# Changes to a minibinder against a tetratricopeptide repeat protein

The binder covers a mostly helical surface of a tetratricopeptide repeat protein from Betaproteobacteria, where a tryptophan, leucines and an alanine lie among serines and charged residues. All structures and outcomes here are computed predictions; none comes from an assay.

Target sequence: MNLFTGESSRALFGGDAPSSVNHLLHEAAAAHADPTRAEALLWSARLSAPECLPVYFAQYKFYFYRRRLDDAERCARDGLRMAAGLAHIGRHWRDVQGGDADFSAVGPARFWLFTLKALAFIRLRRGDRAEAQALLDKAAQLDPADNMGSSVIASLKDGSAPGPTDTPPDTEPRP

Starting design, 65 residues: LNYDNIKKIYVEYDKEKGKYYITLEDKDGNEETYEFDAEKEKIKFQKMLVYFADKYPGVKIESRN

Computed backbone of the complex, before any changes:
Amino acid sequence: MNLFTGESSRALFGGDAPSSVNHLLHEAAAAHADPTRAEALLWSARLSAPECLPVYFAQYKFYFYRRRLDDAERCARDGLRMAAGLAHIGRHWRDVQGGDADFSAVGPARFWLFTLKALAFIRLRRGDRAEAQALLDKAAQLDPADNMGSSVIASLKDGSAPGPTDTPPDTEPRP
Amino acid sequence: LNYDNIKKIYVEYDKEKGKYYITLEDKDGNEETYEFDAEKEKIKFQKMLVYFADKYPGVKIESRN
């Protein structure tokens, strides 16, 4: 699963990114050893296609892997806001209910739910366990089968980011 | 603008004017803004943003949109 391409995001969220956006995402992935360049390319992609949800995913994953958690949170919240607008979901995630959208269908609502879980991990890493738990509880309410849980973990592991060993011990079930 | 003390890079797309903007802010709050035609100068905008990011490593990039 490639963080910086619309192809990976299509498998997770549906829809195609414009080809110019895909080019920038691929160029940013190719520049992962030059993080300054990769960051600038991702911002270029975002400005050229501000409704392209895969770009927000690429941004907050990029910042998360680099331990720039304030920037990761900002981009995740920006992605959440954009996805909520596209899916006609309310602005306050605490008030969202299962009937507000089809969170299992590919599209902006599925992206919104995926990004809500990602924001929970970011908040946990920033030391806000209460908000992280509230976000995960909301996500579980909206996706009781946990169809997105393993995909979020897998997506945050791809592209040389730290693995799930950064997850607090109390959140991992023992086999 | 004190180019030795850049603290932030802002990016903005004005859809009504069809313009991209890059703004450099120094530590005293002084700003200098570069303007790009979004249709004709998209690559120039991209290259200039990469140039500034490389010239000022560690400086945050933020959207003003």

The binder's helix lies along the target from Arg37 to Ser48, while its strands cover target Glu39, Trp43 and Leu47. Each candidate makes one change to the best design so far and is compared with it.

## p.Ser63Gly

Binder Ser63, in the fourth strand, rests against target Trp43. With p.Ser63Gly, the modelled complex seems far more tightly bound, and the change is carried forward.

Gly63 only grazes the tryptophan, but hydrogen bonds appear from binder Gln46 to target Ser48 and from the binder's Gly58 backbone to target Thr36. Binder Lys60 trades salt bridges with target Asp70 and Asp71 for contact with Arg68. Removing the side chain may let the binder settle differently around the bulky ring.

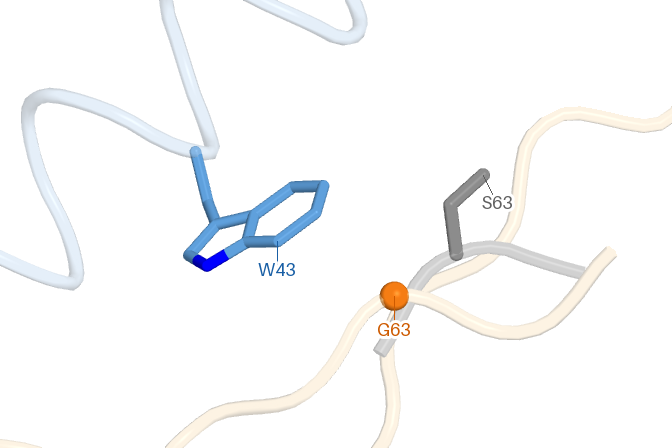
The p.Ser63Gly site, with the old side chain in gray, the new residue in orange and target Trp43 in blue. In every panel, a dashed line is a polar contact in that particular model; only those that persist from model to model count as bonds in the text.

## p.Lys42Thr

Lys42, in the binder's helix, lies against target Ser48. The predicted verdict on p.Lys42Thr is a large loss. Threonine hardly reaches Ser48, and binder Ile61 loses its backbone hydrogen bond to target Glu39, suggesting a shift that spreads across the interface.

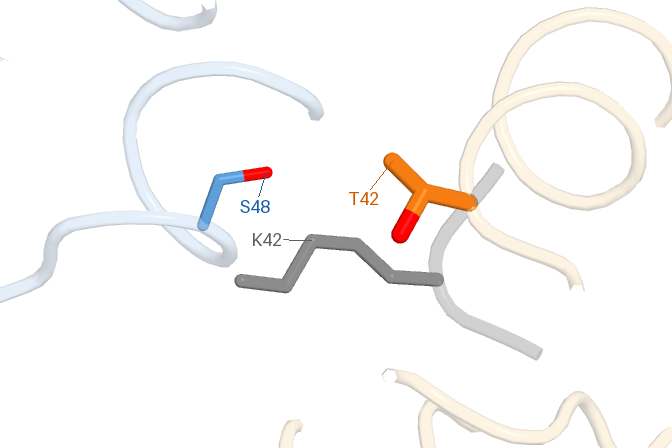
The p.Lys42Thr change beside target Ser48.

## p.Leu49Arg

Binder Leu49, in the helix, covers target Ala40. Under p.Leu49Arg, predicted binding is far worse. The binder can no longer be placed reliably, probably because a long, charged side chain fits poorly against this nonpolar spot.

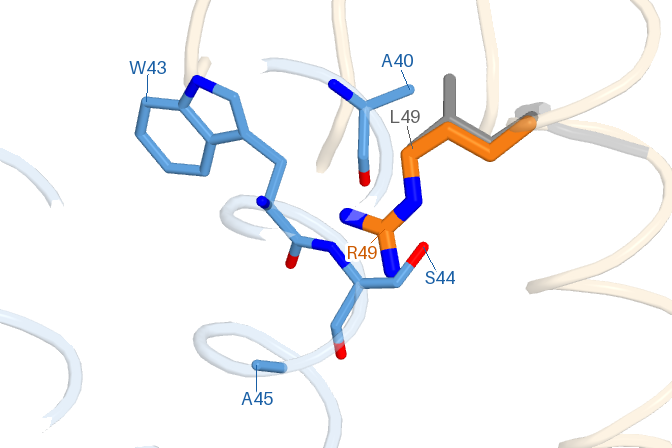
The p.Leu49Arg variant laid onto the earlier design's pose, with target Ala40, Trp43, Ser44 and Ala45.

## p.Asp54Lys

Asp54, in the binder's helix, forms a salt bridge with target Arg37 but sits near the like charge of target Asp34. With p.Asp54Lys, binding is expected to be compromised.

Lysine pairs with Asp34 and meets target Thr36, but the Arg37 bridge goes, as do the hydrogen bonds from binder Gln46 and Gly58. Binder Lys60 regains its earlier salt bridges, which apparently do not compensate.

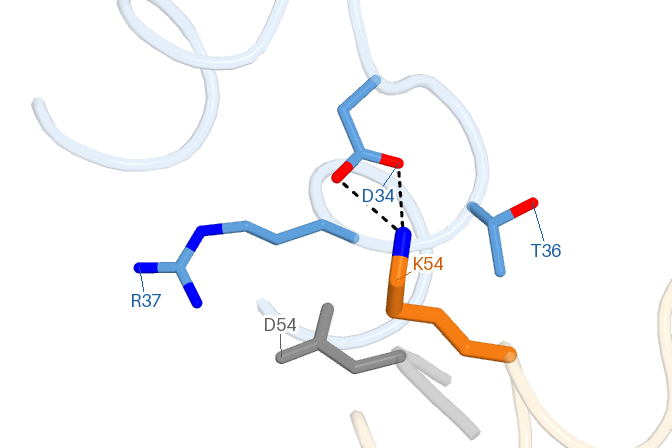
The p.Asp54Lys change among target Asp34, Thr36 and Arg37.

## p.Gln46Met

Binder Gln46, in the helix, touches target Ser44 and hydrogen-bonds to Ser48. With p.Gln46Met, the predicted complex seems far more loosely bound. No dependable binding arrangement emerges. Methionine is similar in length but lacks the amide, which likely suits these serines.

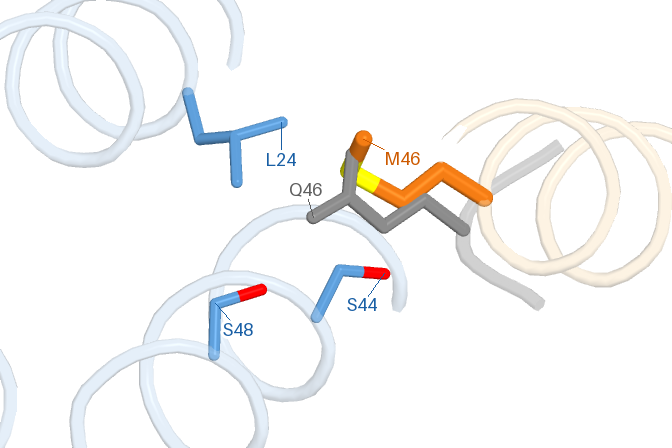
The p.Gln46Met change with target Leu24, Ser44 and Ser48.

## p.Ile43Lys

Ile43, in the binder's helix, makes no consistent contact with the target. The computed verdict on p.Ile43Lys is a gain, and the change is kept.

Lysine makes no lasting contact either, so contacts do not explain the result. A charged, helix-friendly residue may simply suit a position off the interface better than isoleucine.

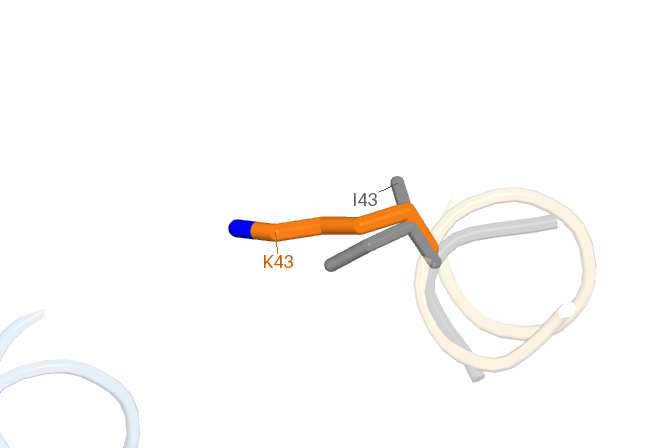
The p.Ile43Lys change, with no target residue near enough to draw.

## p.Gln46Ala

Binder Gln46 still meets target Ser44 and Ser48. Under p.Gln46Ala, modelled binding is much worse. Alanine just brushes Ser44, and the backbone bond between binder Ile61 and target Glu39 disappears. A methyl group seems unable to replace glutamine's reach and polarity.

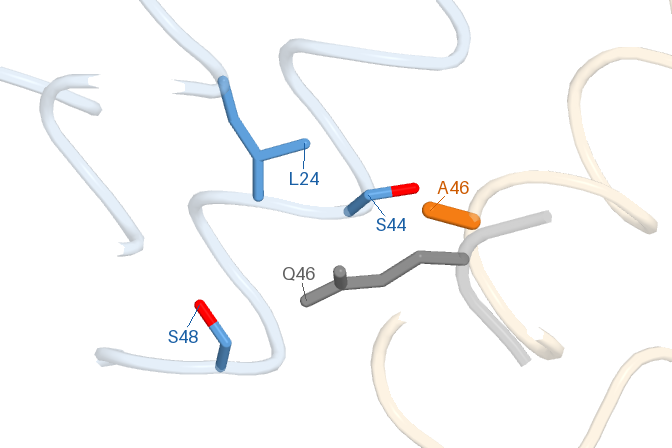
The p.Gln46Ala change with target Leu24, Ser44 and Ser48.

## p.Val50Phe

Val50, in the binder's helix, nestles against target Arg37 and Leu41. If p.Val50Phe is made, binding is predicted to be badly compromised. The ring contacts target Ala40 and Leu41, and binder Gln46 loses its hydrogen bond. The extra bulk may displace the helix.

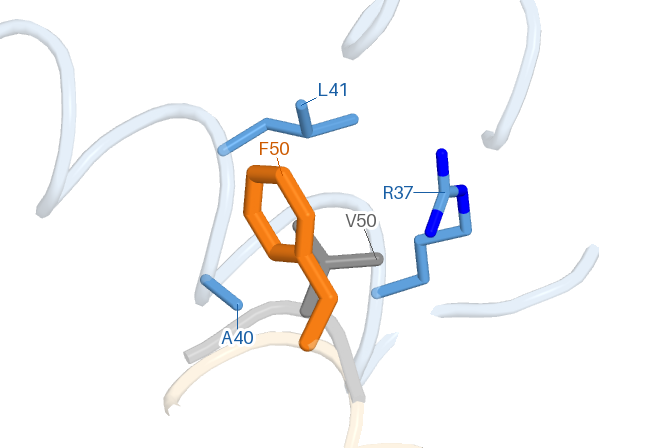
The p.Val50Phe change beside target Arg37, Ala40 and Leu41.

## p.Asp54Thr

Binder Asp54 pairs with target Arg37, close to Asp34. With p.Asp54Thr, the computed complex seems much more loosely bound. Threonine only skims target Thr36, which loses its contacts with binder Ala53 and Gly58. The salt bridge appears to be worth more than relief from the nearby like charge.

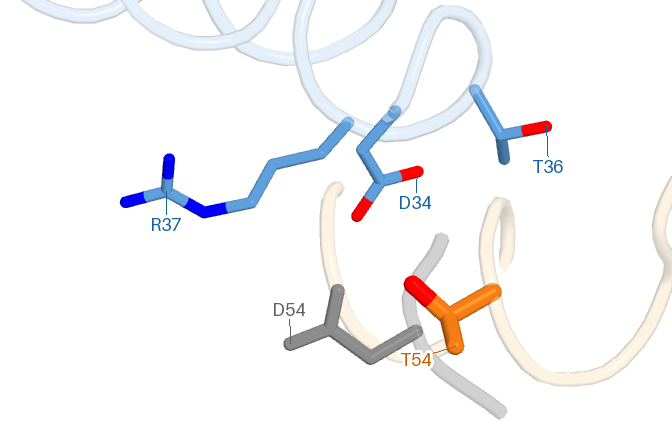
The p.Asp54Thr change among target Asp34, Thr36 and Arg37.

## p.Glu62Phe

Glu62, in the binder's fourth strand, lightly touches target Trp43. The predicted verdict on p.Glu62Phe is a large loss. Phenylalanine makes only glancing contact with target Trp43 and Asp71, so the ring finds little to pack against. The contacts leave the size of the loss unexplained.

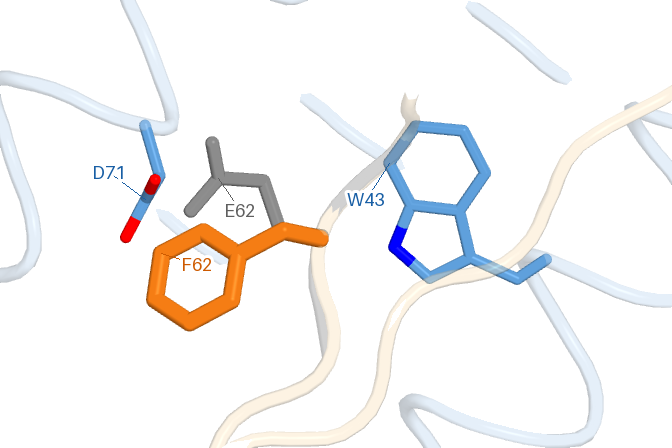
The p.Glu62Phe change near target Trp43 and Asp71.

## p.Gln46Asp

Binder Gln46 reaches past target Ser44 to bond with Ser48. Under p.Gln46Asp, predicted binding is far worse. Aspartate bonds to Ser44 instead, while binder Asp54 loses its salt bridge and Gly58 its backbone bond. The shorter, charged side chain may pull the helix out of position.

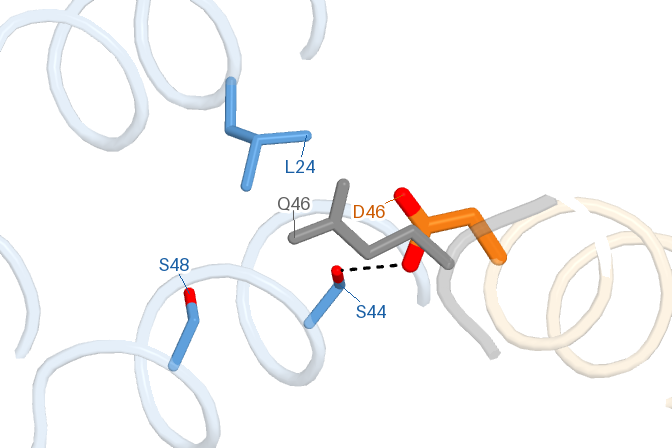
The p.Gln46Asp change with target Leu24, Ser44 and Ser48.

## p.Ala53Thr

Ala53, in the binder's helix, sits against target Thr36. If p.Ala53Thr is made, binding is expected to suffer greatly. Threonine adds contact with target Ala40, but binder Val50 leaves target Leu41, and the Asp54 bridge and Gly58 bond are lost. A branched side chain probably wedges this close approach apart.

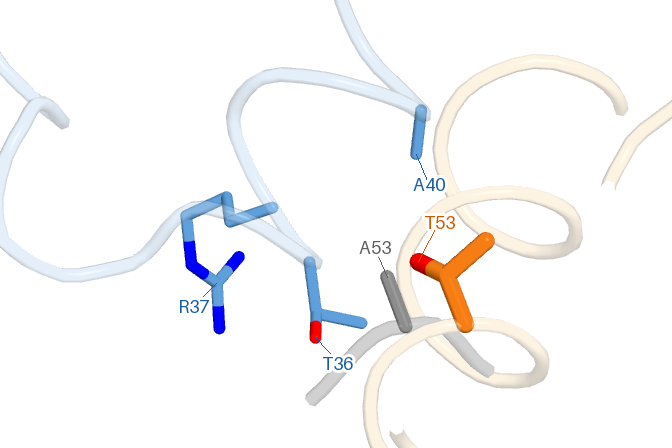
The p.Ala53Thr change beside target Thr36, Arg37 and Ala40.

## p.Tyr13Lys

Tyr13, in the binder's first strand, leans on target Leu47. With p.Tyr13Lys, the modelled complex seems far more loosely bound. Lysine scarcely meets the leucine, which likely favors the broad face of a ring over a flexible, charged chain.

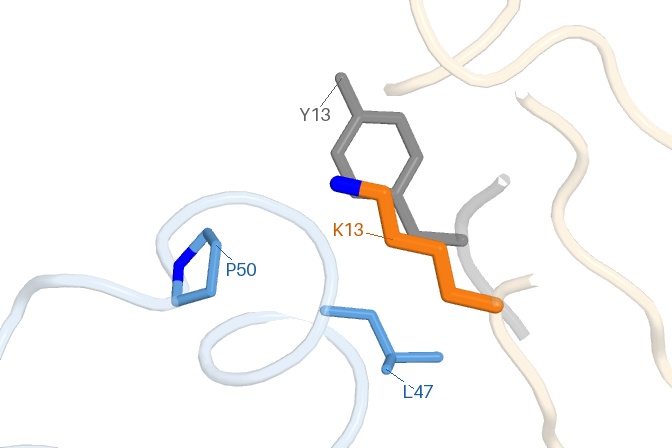
The p.Tyr13Lys change near target Leu47 and Pro50.

## p.Asp54Ile

Binder Asp54 holds its salt bridge to target Arg37. The computed verdict on p.Asp54Ile is a large loss. Isoleucine only grazes target Thr36, and binder Ala53 loses its contact there. As with lysine and threonine, the missing Arg37 bridge is a likely cause.

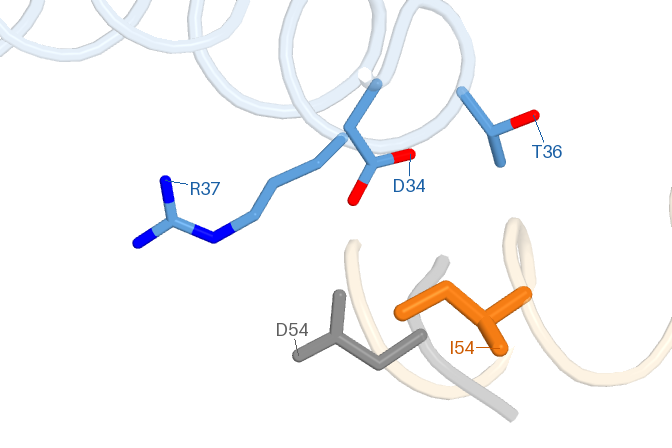
The p.Asp54Ile change among target Asp34, Thr36 and Arg37.

## p.Phe45Trp

Phe45, in the binder's helix, presses against target Leu47. Under p.Phe45Trp, modelled binding is much worse. Tryptophan keeps that contact and adds target Ser44, but the binder's backbone bonds to target Thr36 and Glu39 are lost. The larger ring may tilt the binder away from them.

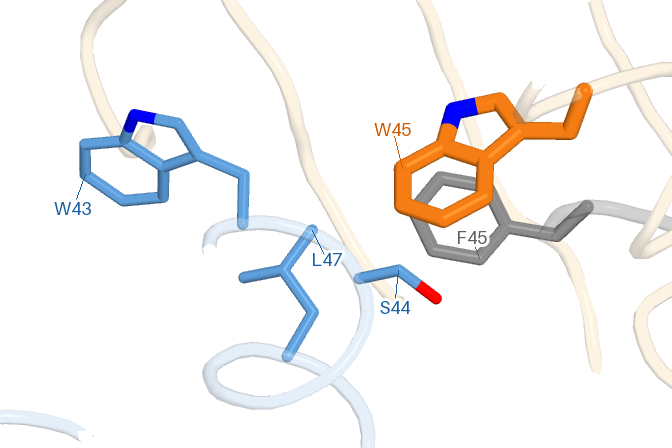
The p.Phe45Trp change with target Trp43, Ser44 and Leu47.

## p.Ile61Trp

Ile61, in the binder's fourth strand, fits against target Glu39, Ala40 and Trp43, with backbone hydrogen bonds to Glu39 and Trp43. If p.Ile61Trp is made, binding is predicted to be severely compromised. The binder's placement becomes uncertain, plausibly because this site has no room for an indole ring.

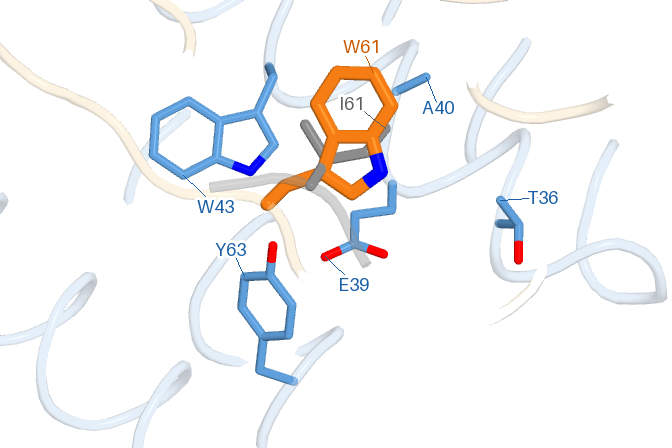
The p.Ile61Trp change among target Thr36, Glu39, Ala40, Trp43 and Tyr63.

## p.Lys42Pro

In the best design so far, binder Lys42 only brushes target Ser48. With p.Lys42Pro, the predicted complex seems about as tightly bound, and the change is not kept.

Proline makes no persistent target contact, and binder Gln46 loses its bond to Ser48. Neither that bond nor the lysine seems indispensable. The earlier threonine result may reflect its branched shape, or the different design it was made in.

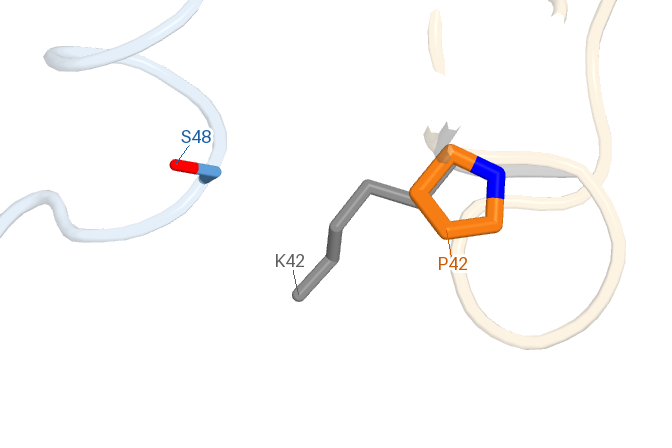
The p.Lys42Pro change beside target Ser48.

## p.Val59Phe

Val59, in a binder loop, makes faint contact with target Thr36 and Glu39. The predicted verdict on p.Val59Phe is a large loss. With no trustworthy arrangement of the complex, the cause is unclear, though the ring could distort the loop between binder Gly58 and Ile61.

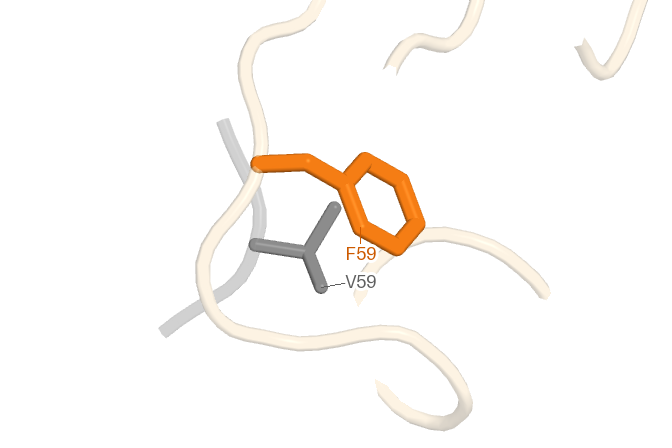
The p.Val59Phe change, with no target residue near enough to draw.

## p.Leu49Gln

Binder Leu49 lies over target Ala40. Under p.Leu49Gln, computed binding is far worse. As with arginine, the binder finds no reliable position. Glutamine is uncharged and nearer leucine's size, so the site probably needs nonpolar character.

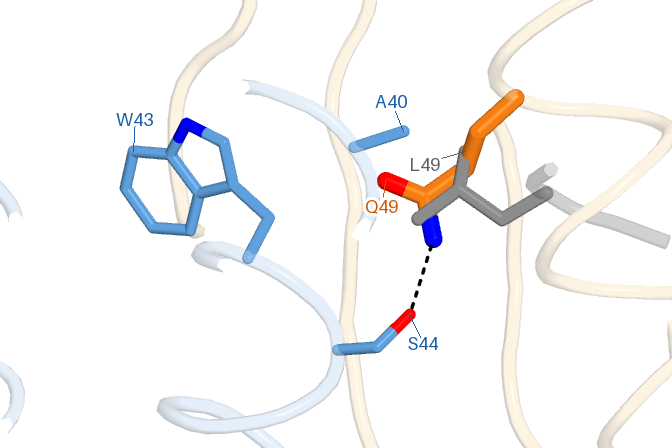
The p.Leu49Gln change with target Ala40, Trp43 and Ser44.

## The design with p.Ile43Lys and p.Ser63Gly

The best design overall carries these two changes and is predicted to bind far better than the start, with a confidently modelled interface.

Final sequence: LNYDNIKKIYVEYDKEKGKYYITLEDKDGNEETYEFDAEKEKKKFQKMLVYFADKYPGVKIEGRN

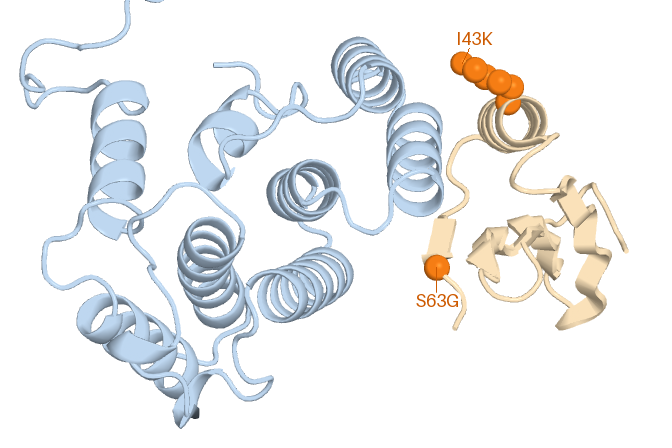
The whole final complex, with the target pale blue, the binder pale orange and the changed positions as orange spheres.

## What the predictions favor

The predictions favor a closely fitted nonpolar center. Binder Leu49 covers target Ala40, Val50 meets target Arg37 and Leu41, and Ile61 fits beside target Trp43. Binder Val11, Tyr13, Tyr20 and Phe45 surround target Leu47, although Val11 and Tyr20 are untested.

Around that center, they favor glutamine at binder position 46, facing target Ser44 and Ser48, and aspartate at 54, facing target Arg37. Alanine at binder position 53 and glycine at 63 seem to permit close backbone contact with the target. Off the interface, lysine is preferred to isoleucine at binder position 43.

They argue against extra bulk at binder positions 45, 50, 53, 59 and 61, polar residues at 49, lysine at 13, threonine at 42 and phenylalanine at 62. An added side-chain contact or a Lys60 salt bridge appears to be a poor trade when it costs the binder's backbone hydrogen bonds to target Thr36 or Glu39.